# Designing a minibinder for dynein light chain

The target is dynein light chain from Vitrella brassicaformis.

Target sequence: MAVRPIPNELKKQMQRAVIKHTDMNSELQTEVVDVVIGGIDKHAGASGVNLENASRLIKDTLDKQYGAQWHCVLGEGFSFDITAQDGSLMYCFYQGNLAILVFKC

Starting binder sequence: DNNPKLVVFMSDLPLSDDPEENERLKEAVLEFVAALLRSLGFSEADLERYARAFEALMAGEEDGEETVTFTNEKRRLIITTRKRRLRSRSQ

Co-folded model of the target and the binder:
């Protein structure tokens, strides 16, 4: 990793998904952010993001990697009040106004 | 373009042989959906409609998936709920 000369690559990944609230440990945060970004980018097109397909891909990917019971909300202008398993909640924004909430319950 | 703001919720309920855990998962999902619907300006009638579809899905013996769509002037909300019965060899 040319991180010191290019710490911006890791920083750019984190800035692309601005975390507003999480109780995940730092290792899980990094991995889940990558899943979230990857799922949204795969279903992004000229007319925007296909939120249904992105949310399903994100949820299914998390289930495969971290065990079942993941839930995913994507959209603009939603808020949440949820009881989740400890260490499983992430609320973040990607590309400005696309909100993402993932959690296990 | 001025499309209604879309929110999607993808949920999955992998039910086990433990009825208390299954009820906890169902209650947690219903509680979250209620909060989400209210925060987006949907009515109690909308919540009742989701709750009935949810209970019908949960009452069946087979795995299944239910999609419910809600629309008001500002929002479109699509909720997909999947029910699966897990094989409980580890339980």
């Amino acid at each position: 990793m040319a991180v010191r000369p290019i710490p911006n690559e890791l920083k750019k990944q984190m800035q692309r998904a601005v975390i507003k609230h999480t109780d995940m440990n730092s290792e899980l945060q990094t991995e889940v952010v990558d899943v979230v970004i990857g799922g949204i980018d795969k279903h992004a097109g000229a007319s925007g993001v296909n939120l249904e397909n992105a949310s399903r891909l994100i949820k299914d990917t998390l289930d495969k990697q971290y065990g079942a019971q993941w839930h995913c909300v994507l959209g603009e202008g939603f808020s949440f009040d949820i009881t989740a398993q400890d260490g499983s909640l992430m609320y973040c924004f990607y590309q400005g106004n696309l909100a993402i909430l993932v959690f296990k319950c | 373009d001025n499309n209604p703001k879309l929110v999607v919720f993808m949920s999955d309920l992998p039910l086990s042989d433990d009825p208390e855990e299954n009820e906890r998962l169902k209650e947690a999902v219903l509680e979250f959906v209620a909060a989400l619907l209210r925060s987006l300006g949907f009515s109690e009638a909308d919540l009742e409609r989701y709750a009935r579809a949810f209970e019908a899905l949960m009452a069946g013996e087979e795995d299944g998936e239910e999609t419910v769509t809600f629309t008001n002037e500002k929002r479109r909300l699509i909720i997909t709920t999947r029910k699966r019965r897990l094989r409980s060899r580890s339980q």

Nothing here is measured: every structure and every change in binding is a computed prediction.

## The binder's helix and second strand

Does the S39H+E65Y variant weaken or strengthen the binder's association with the target?

Prediction: It weakens it greatly. On the binder's helix, Ser39 only grazes target Ser79, whereas His39 hydrogen-bonds to that residue's backbone and packs against it and Phe80. On the second strand, Glu65 has a salt bridge to target Arg56, while Tyr65 finds no lasting partner. The lost charge pair may outweigh the new contacts, but neither mutation is tested alone.

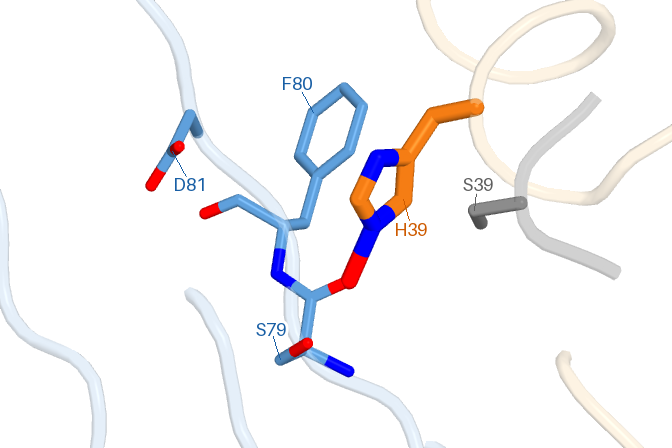
S39H beside target Ser79, Phe80 and Asp81, with the old side chain in gray, the new one in orange and target residues in blue. Throughout, dashed lines are the polar contacts of just the one model drawn; the text goes by what most predictions agree on, which may be fewer bonds.

What happens to binding in the L25E variant?

Prediction: It likely goes down. Leu25, on the binder's helix, rests against target Gln69. Glutamate keeps that contact and adds a hydrogen bond, but binder Phe32 loses touch with target Leu101. The new bond may not repay the cost of partly shielding a charge from water.

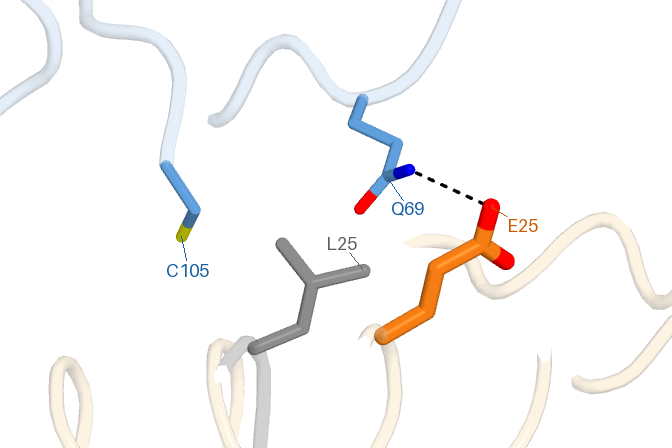
L25E with target Gln69 and Cys105.

## The first strand beside the target's helix

True or false: would M10F+E65D favor binding, relative to the best design so far?

Prediction: False; it would disfavor binding. Met10, on the binder's first strand, lies against target Ser55, Arg56 and Lys59 and forms a backbone hydrogen bond with Cys72. Phe10 keeps all but the Ser55 contact, and binder Asp65 preserves the salt bridge to Arg56. A rigid ring may fit less well than flexible methionine, though the shorter acid could also contribute.

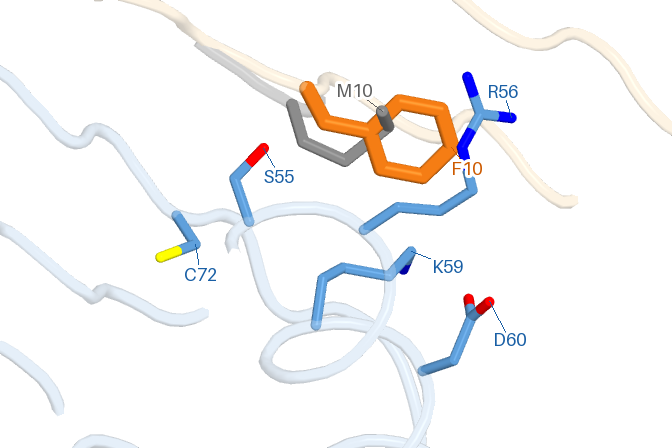
M10F with target Ser55, Arg56, Lys59 and Cys72.

Should we worry about what D12L does to binding?

Prediction: Yes, binding is expected to worsen sharply. Asp12, on the binder's first strand, forms a salt bridge with target Lys59, close to the like charge of target Asp63. Leucine still touches the lysine but cannot pair with its charged tip, which suggests that a polar partner matters here.

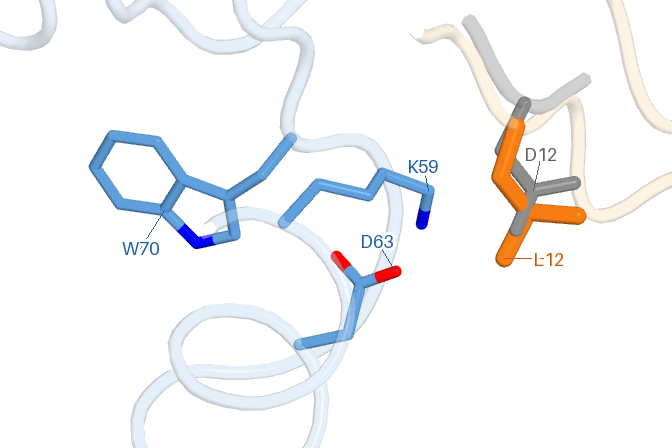
D12L with target Lys59, Asp63 and Trp70.

If M10D were made, would binding suffer?

Prediction: Yes, it would. Binder Asp10 gains a salt bridge to target Arg56 and retains the backbone bond to Cys72, but no longer reaches Lys59. A charge pair apparently cannot replace methionine's long, nonpolar chain lying along the target's helix.

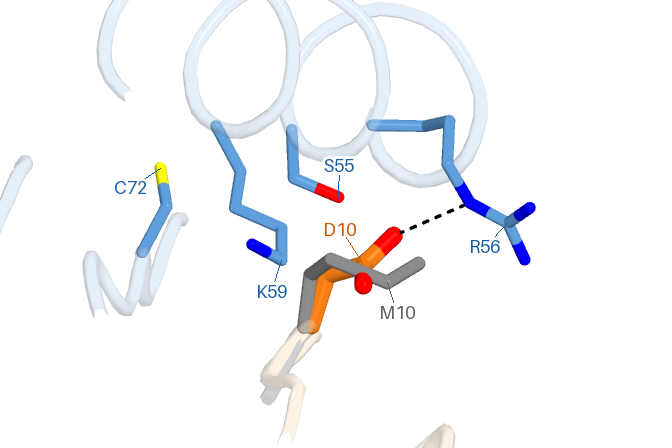
M10D among target Ser55, Arg56, Lys59 and Cys72.

## The helix near target Phe78

Does the L40Y variant gain or lose affinity compared with the best design so far?

Prediction: It loses a great deal. At this position on the binder's helix, leucine and tyrosine both pack against target Phe78, so the contacts do not explain the drop. The larger ring or its hydroxyl may be hard to accommodate.

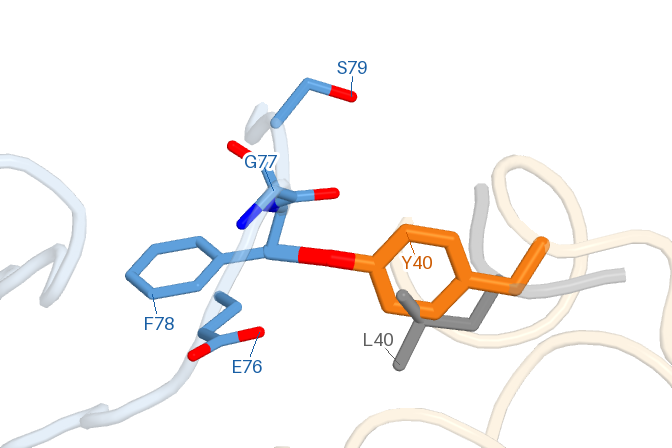
L40Y with target Glu76, Gly77, Phe78 and Ser79.

Does L36S weaken or strengthen the association?

Prediction: It weakens it severely. Leu36, on the binder's helix, only brushes target Phe78 and Ser79, and serine brushes just Ser79. Farther away, binder Val8, Phe9 and Leu25 lose their packing against target Leu74, His71 and Gln69, respectively, although binder Phe32 picks up target Phe80. Such scattered changes suggest that leucine helps hold the binder in shape.

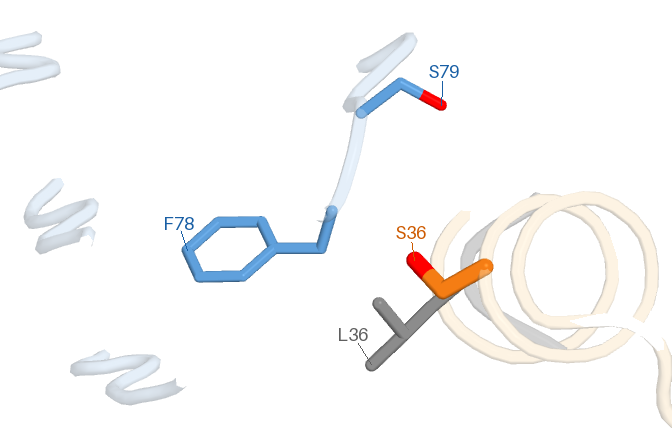
L36S with target Phe78 and Ser79.

What happens to binding in the L36Y variant?

Prediction: It likely falls steeply. With tyrosine replacing the lightly touching leucine, the binder cannot be placed reliably on the target, so there are no new contacts to interpret.

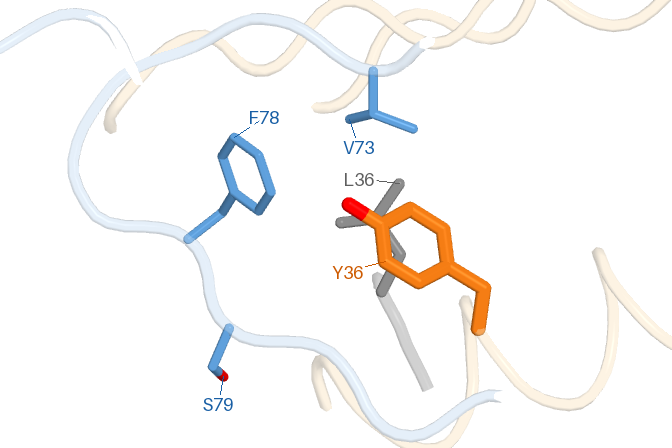
L36Y with target Val73, Phe78 and Ser79.

## Around target Lys59

True or false: would M10T favor binding to the target?

Prediction: False; it would strongly disfavor it. Binder Thr10 hydrogen-bonds to target Ser55 and still packs against Ser55 and Arg56, but gives up methionine's contact with Lys59. A short, branched side chain probably covers this surface poorly, even with an added hydrogen bond.

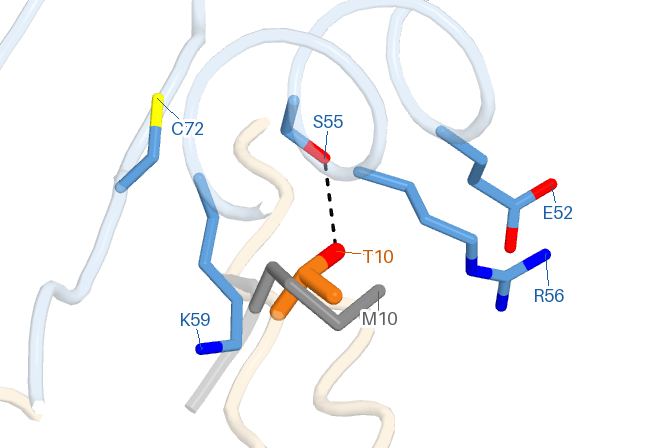
M10T with target Glu52, Ser55, Arg56, Lys59 and Cys72.

Is D12E any cause for concern?

Prediction: No, it seems to leave binding alone. Binder Glu12 preserves the packing and salt bridge with target Lys59, while lying near target Asp60 as well as Asp63. Keeping a polar partner for the lysine appears sufficient, and the extra length brings no advantage.

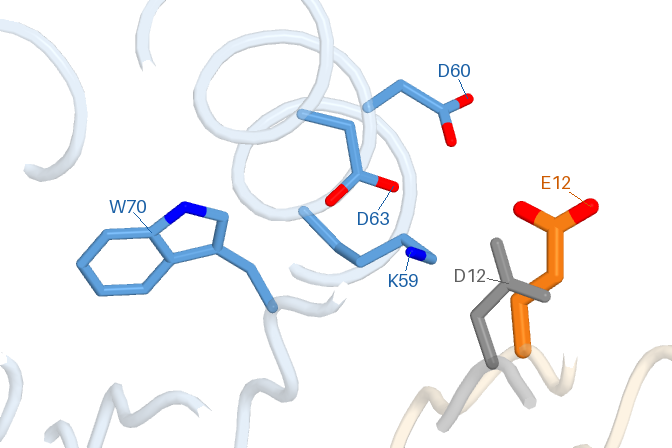
D12E with target Lys59, Asp60 and Asp63.

## Along the target from Gln69 to Phe78

If L25F+L36F were made, would binding suffer?

Prediction: No, it would hold steady. Binder Phe25 rests on target Gln69 as leucine does, and Phe36 packs against target Val73 and Phe78, where Leu36 makes little contact. Set beside serine and tyrosine, this suggests that position 36 prefers a fully nonpolar side chain, though the paired mutations could offset each other. The starting sequence remains the best design so far.

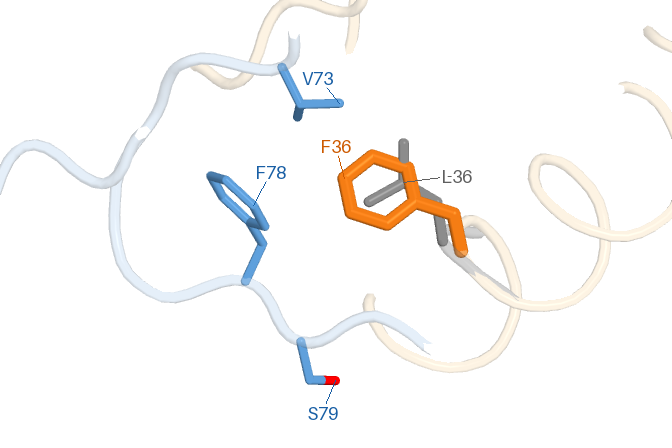
L36F with target Val73, Phe78 and Ser79.

Does the R75H variant gain or lose affinity?

Prediction: It gains affinity, and R75H is carried forward. Arg75, on the binder's third strand, hydrogen-bonds to the backbone of the target's loop at Glu76 and Gly77 and packs against Gly77. Histidine keeps the hydrogen bonding without that packing. No added contact explains the gain; perhaps a shorter side chain gives up less freedom in holding the same loop.

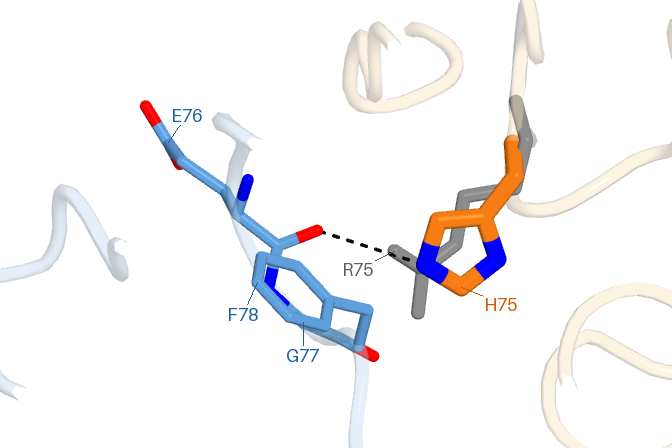
R75H with target Glu76, Gly77 and Phe78.

## The target's sheet and chain end

Does F9Y weaken or strengthen the association, now that the binder carries His75?

Prediction: It weakens it greatly. In the best design so far, Phe9 on the first strand sits against target His71, Val73 and Phe103. With tyrosine, the binder docks differently, and residue 9 instead packs and pairs its backbone with target Asp81. The original, largely nonpolar site may have no place for a hydroxyl.

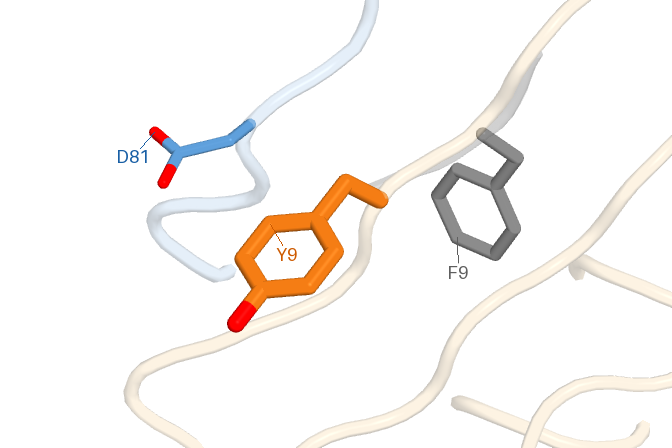
F9Y with target Asp81, the old binder superimposed on the new pose.

What happens to binding in the A28L variant?

Prediction: It likely goes down. Ala28, on the binder's helix, only skims the target's last residue, Cys105, in the best design so far. Leucine packs against it more fully, so the contacts give no clear reason for the loss. There may be little room for extra bulk.

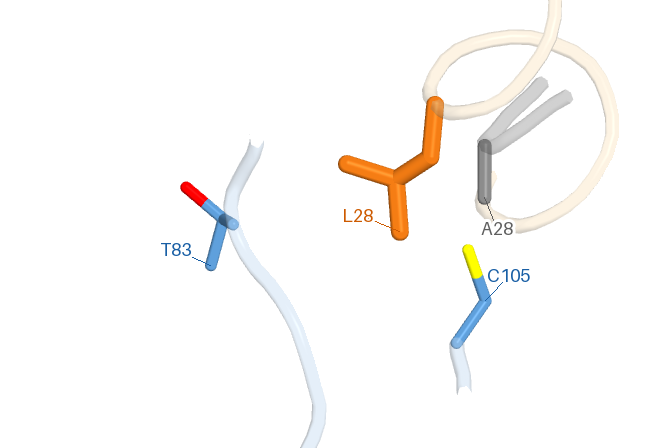
A28L with target Thr83 and Cys105.

## The paired strands and the adjoining loop

True or false: would M10L favor binding, relative to the best design so far?

Prediction: False; it would disfavor binding by a wide margin. Binder Leu10 retains the contacts with target Arg56, Lys59 and Cys72 but loses Ser55, and binder Lys5 loses its salt bridge to target Glu76. Every replacement tried for Met10 drops either Ser55 or Lys59, suggesting that its unbranched reach matters more than hydrophobicity alone.

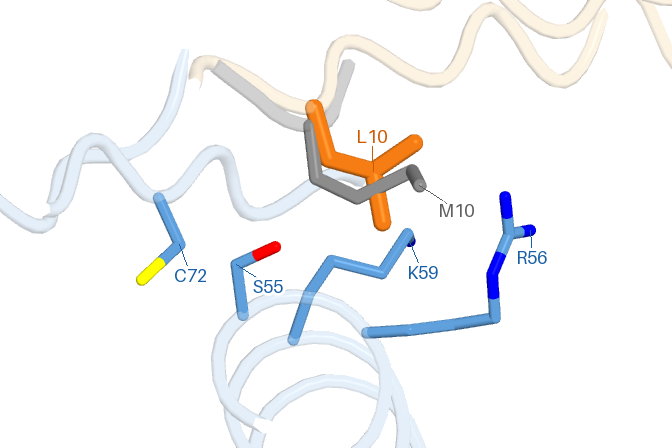
M10L with target Ser55, Arg56, Lys59 and Cys72.

Should we worry about binding in the V8I variant?

Prediction: Yes, it is expected to worsen. Val8, on the binder's first strand, packs against target Leu51, Glu52 and Leu74. Isoleucine keeps the backbone hydrogen bond to Leu74 but loses the packing there, and binder Ile78 parts from target Glu52. Even one extra carbon may disturb a close fit.

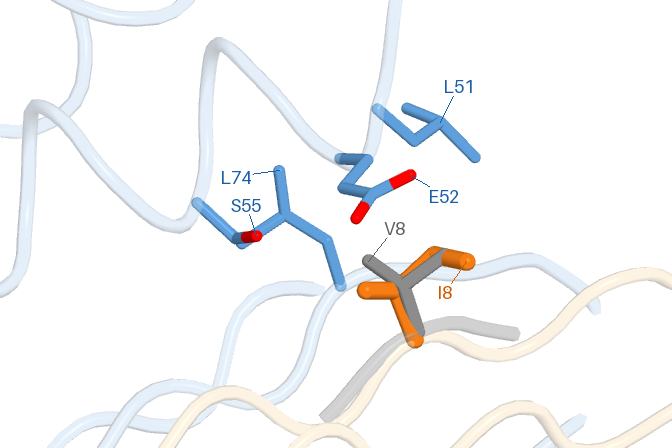
V8I with target Leu51, Glu52 and Leu74.

If F9L+D12S were made, would binding suffer?

Prediction: No, it would improve, and both mutations join R75H. Binder Leu9 keeps target Val73 while letting go of His71 and Phe103. Binder Ser12 trades the salt bridge with target Lys59 for a hydrogen bond and removes a negative charge near Asp63. Binder Ser11 and Pro14 also gain packing against target His71 and Ala68, respectively. Relieving repulsion while still engaging the lysine may help, but neither mutation can be credited alone.

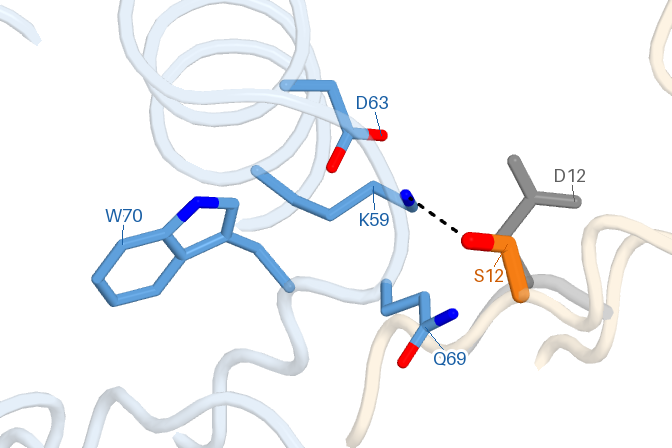
D12S with target Lys59, Asp63, Gln69 and Trp70.

Does the S11V variant gain or lose affinity compared with the best design so far?

Prediction: It loses affinity heavily. Ser11, on the binder's first strand, hydrogen-bonds to target His71 and packs against it; valine has no hydroxyl and hardly meets the ring. Binder Pro14 also loses target Ala68, and binder Arg24 loses its hydrogen bond to the backbone of target Cys105. The small polar residue may keep this whole region aligned.

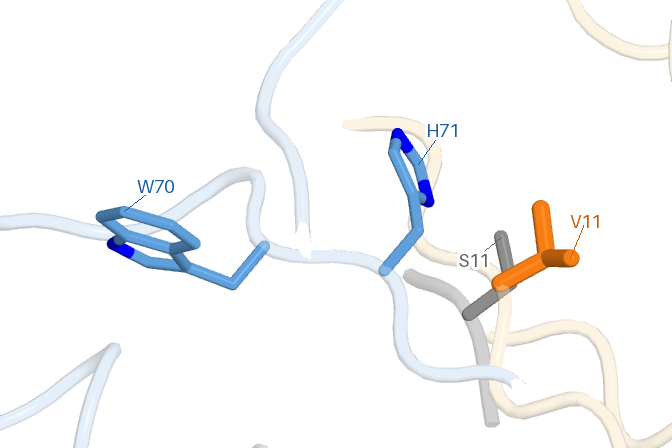
S11V with target Trp70 and His71.

Does P14L weaken or strengthen the association?

Prediction: It strengthens it, and P14L is kept. Pro14, at the end of the binder's first strand, rests on the target's loop at Ala68 and Gln69. Leucine gives up Ala68 but still packs against Gln69 and adds a hydrogen bond to it through its own backbone. Replacing proline frees a backbone NH and loosens the local geometry, which plausibly allows that bond and outweighs the lost packing of binder Ser11 against target His71.

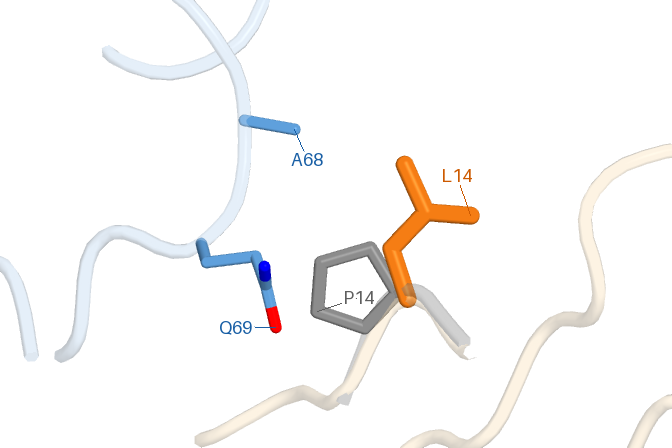
P14L with target Ala68 and Gln69.

## The whole interface

The best design overall carries F9L+D12S+P14L+R75H. It is predicted to bind far better than the starting design, with a confidently modelled interface.

Final binder sequence: DNNPKLVVLMSSLLLSDDPEENERLKEAVLEFVAALLRSLGFSEADLERYARAFEALMAGEEDGEETVTFTNEKHRLIITTRKRRLRSRSQ

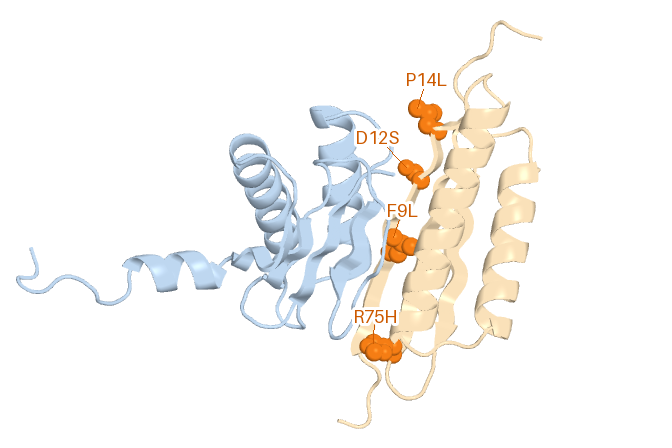
The final complex, with the target in pale blue, the binder in pale orange and the side chains that differ from the start as orange spheres.

What, then, does this target want from a binder? The predictions favor a strand whose backbone pairs with target Glu76, Leu74 and Cys72 through binder positions 6, 8 and 10. Along it, they favor compact valine at 8, a nonpolar residue at 9, long, flexible methionine at 10 and serine at 11 to bond with target His71. Position 12 does best with a polar partner for target Lys59 (serine, in combination with Leu9), and position 14 with leucine, whose backbone can bond to target Gln69.

On the binder's helix, the favored design sets nonpolar Phe32, Leu36 and Leu40 against the target's Val73, Phe78, Ile82 and Phe103 surface, and keeps position 28 small. Binder His75 holds the backbone of the target's Glu76–Gly77 loop, while binder Lys5, Glu65 and Arg82 pair with target Glu76, Arg56 and Asp60, respectively.

The predictions argue against tyrosine at binder positions 9, 36 or 40, serine at 36, glutamate at 25, extra bulk at 8 or 28, short or branched replacements at 10, and nonpolar residues at 11 or 12. They favor side chains that fit their site, and an added hydrogen bond or salt bridge seldom makes up for a poorer fit.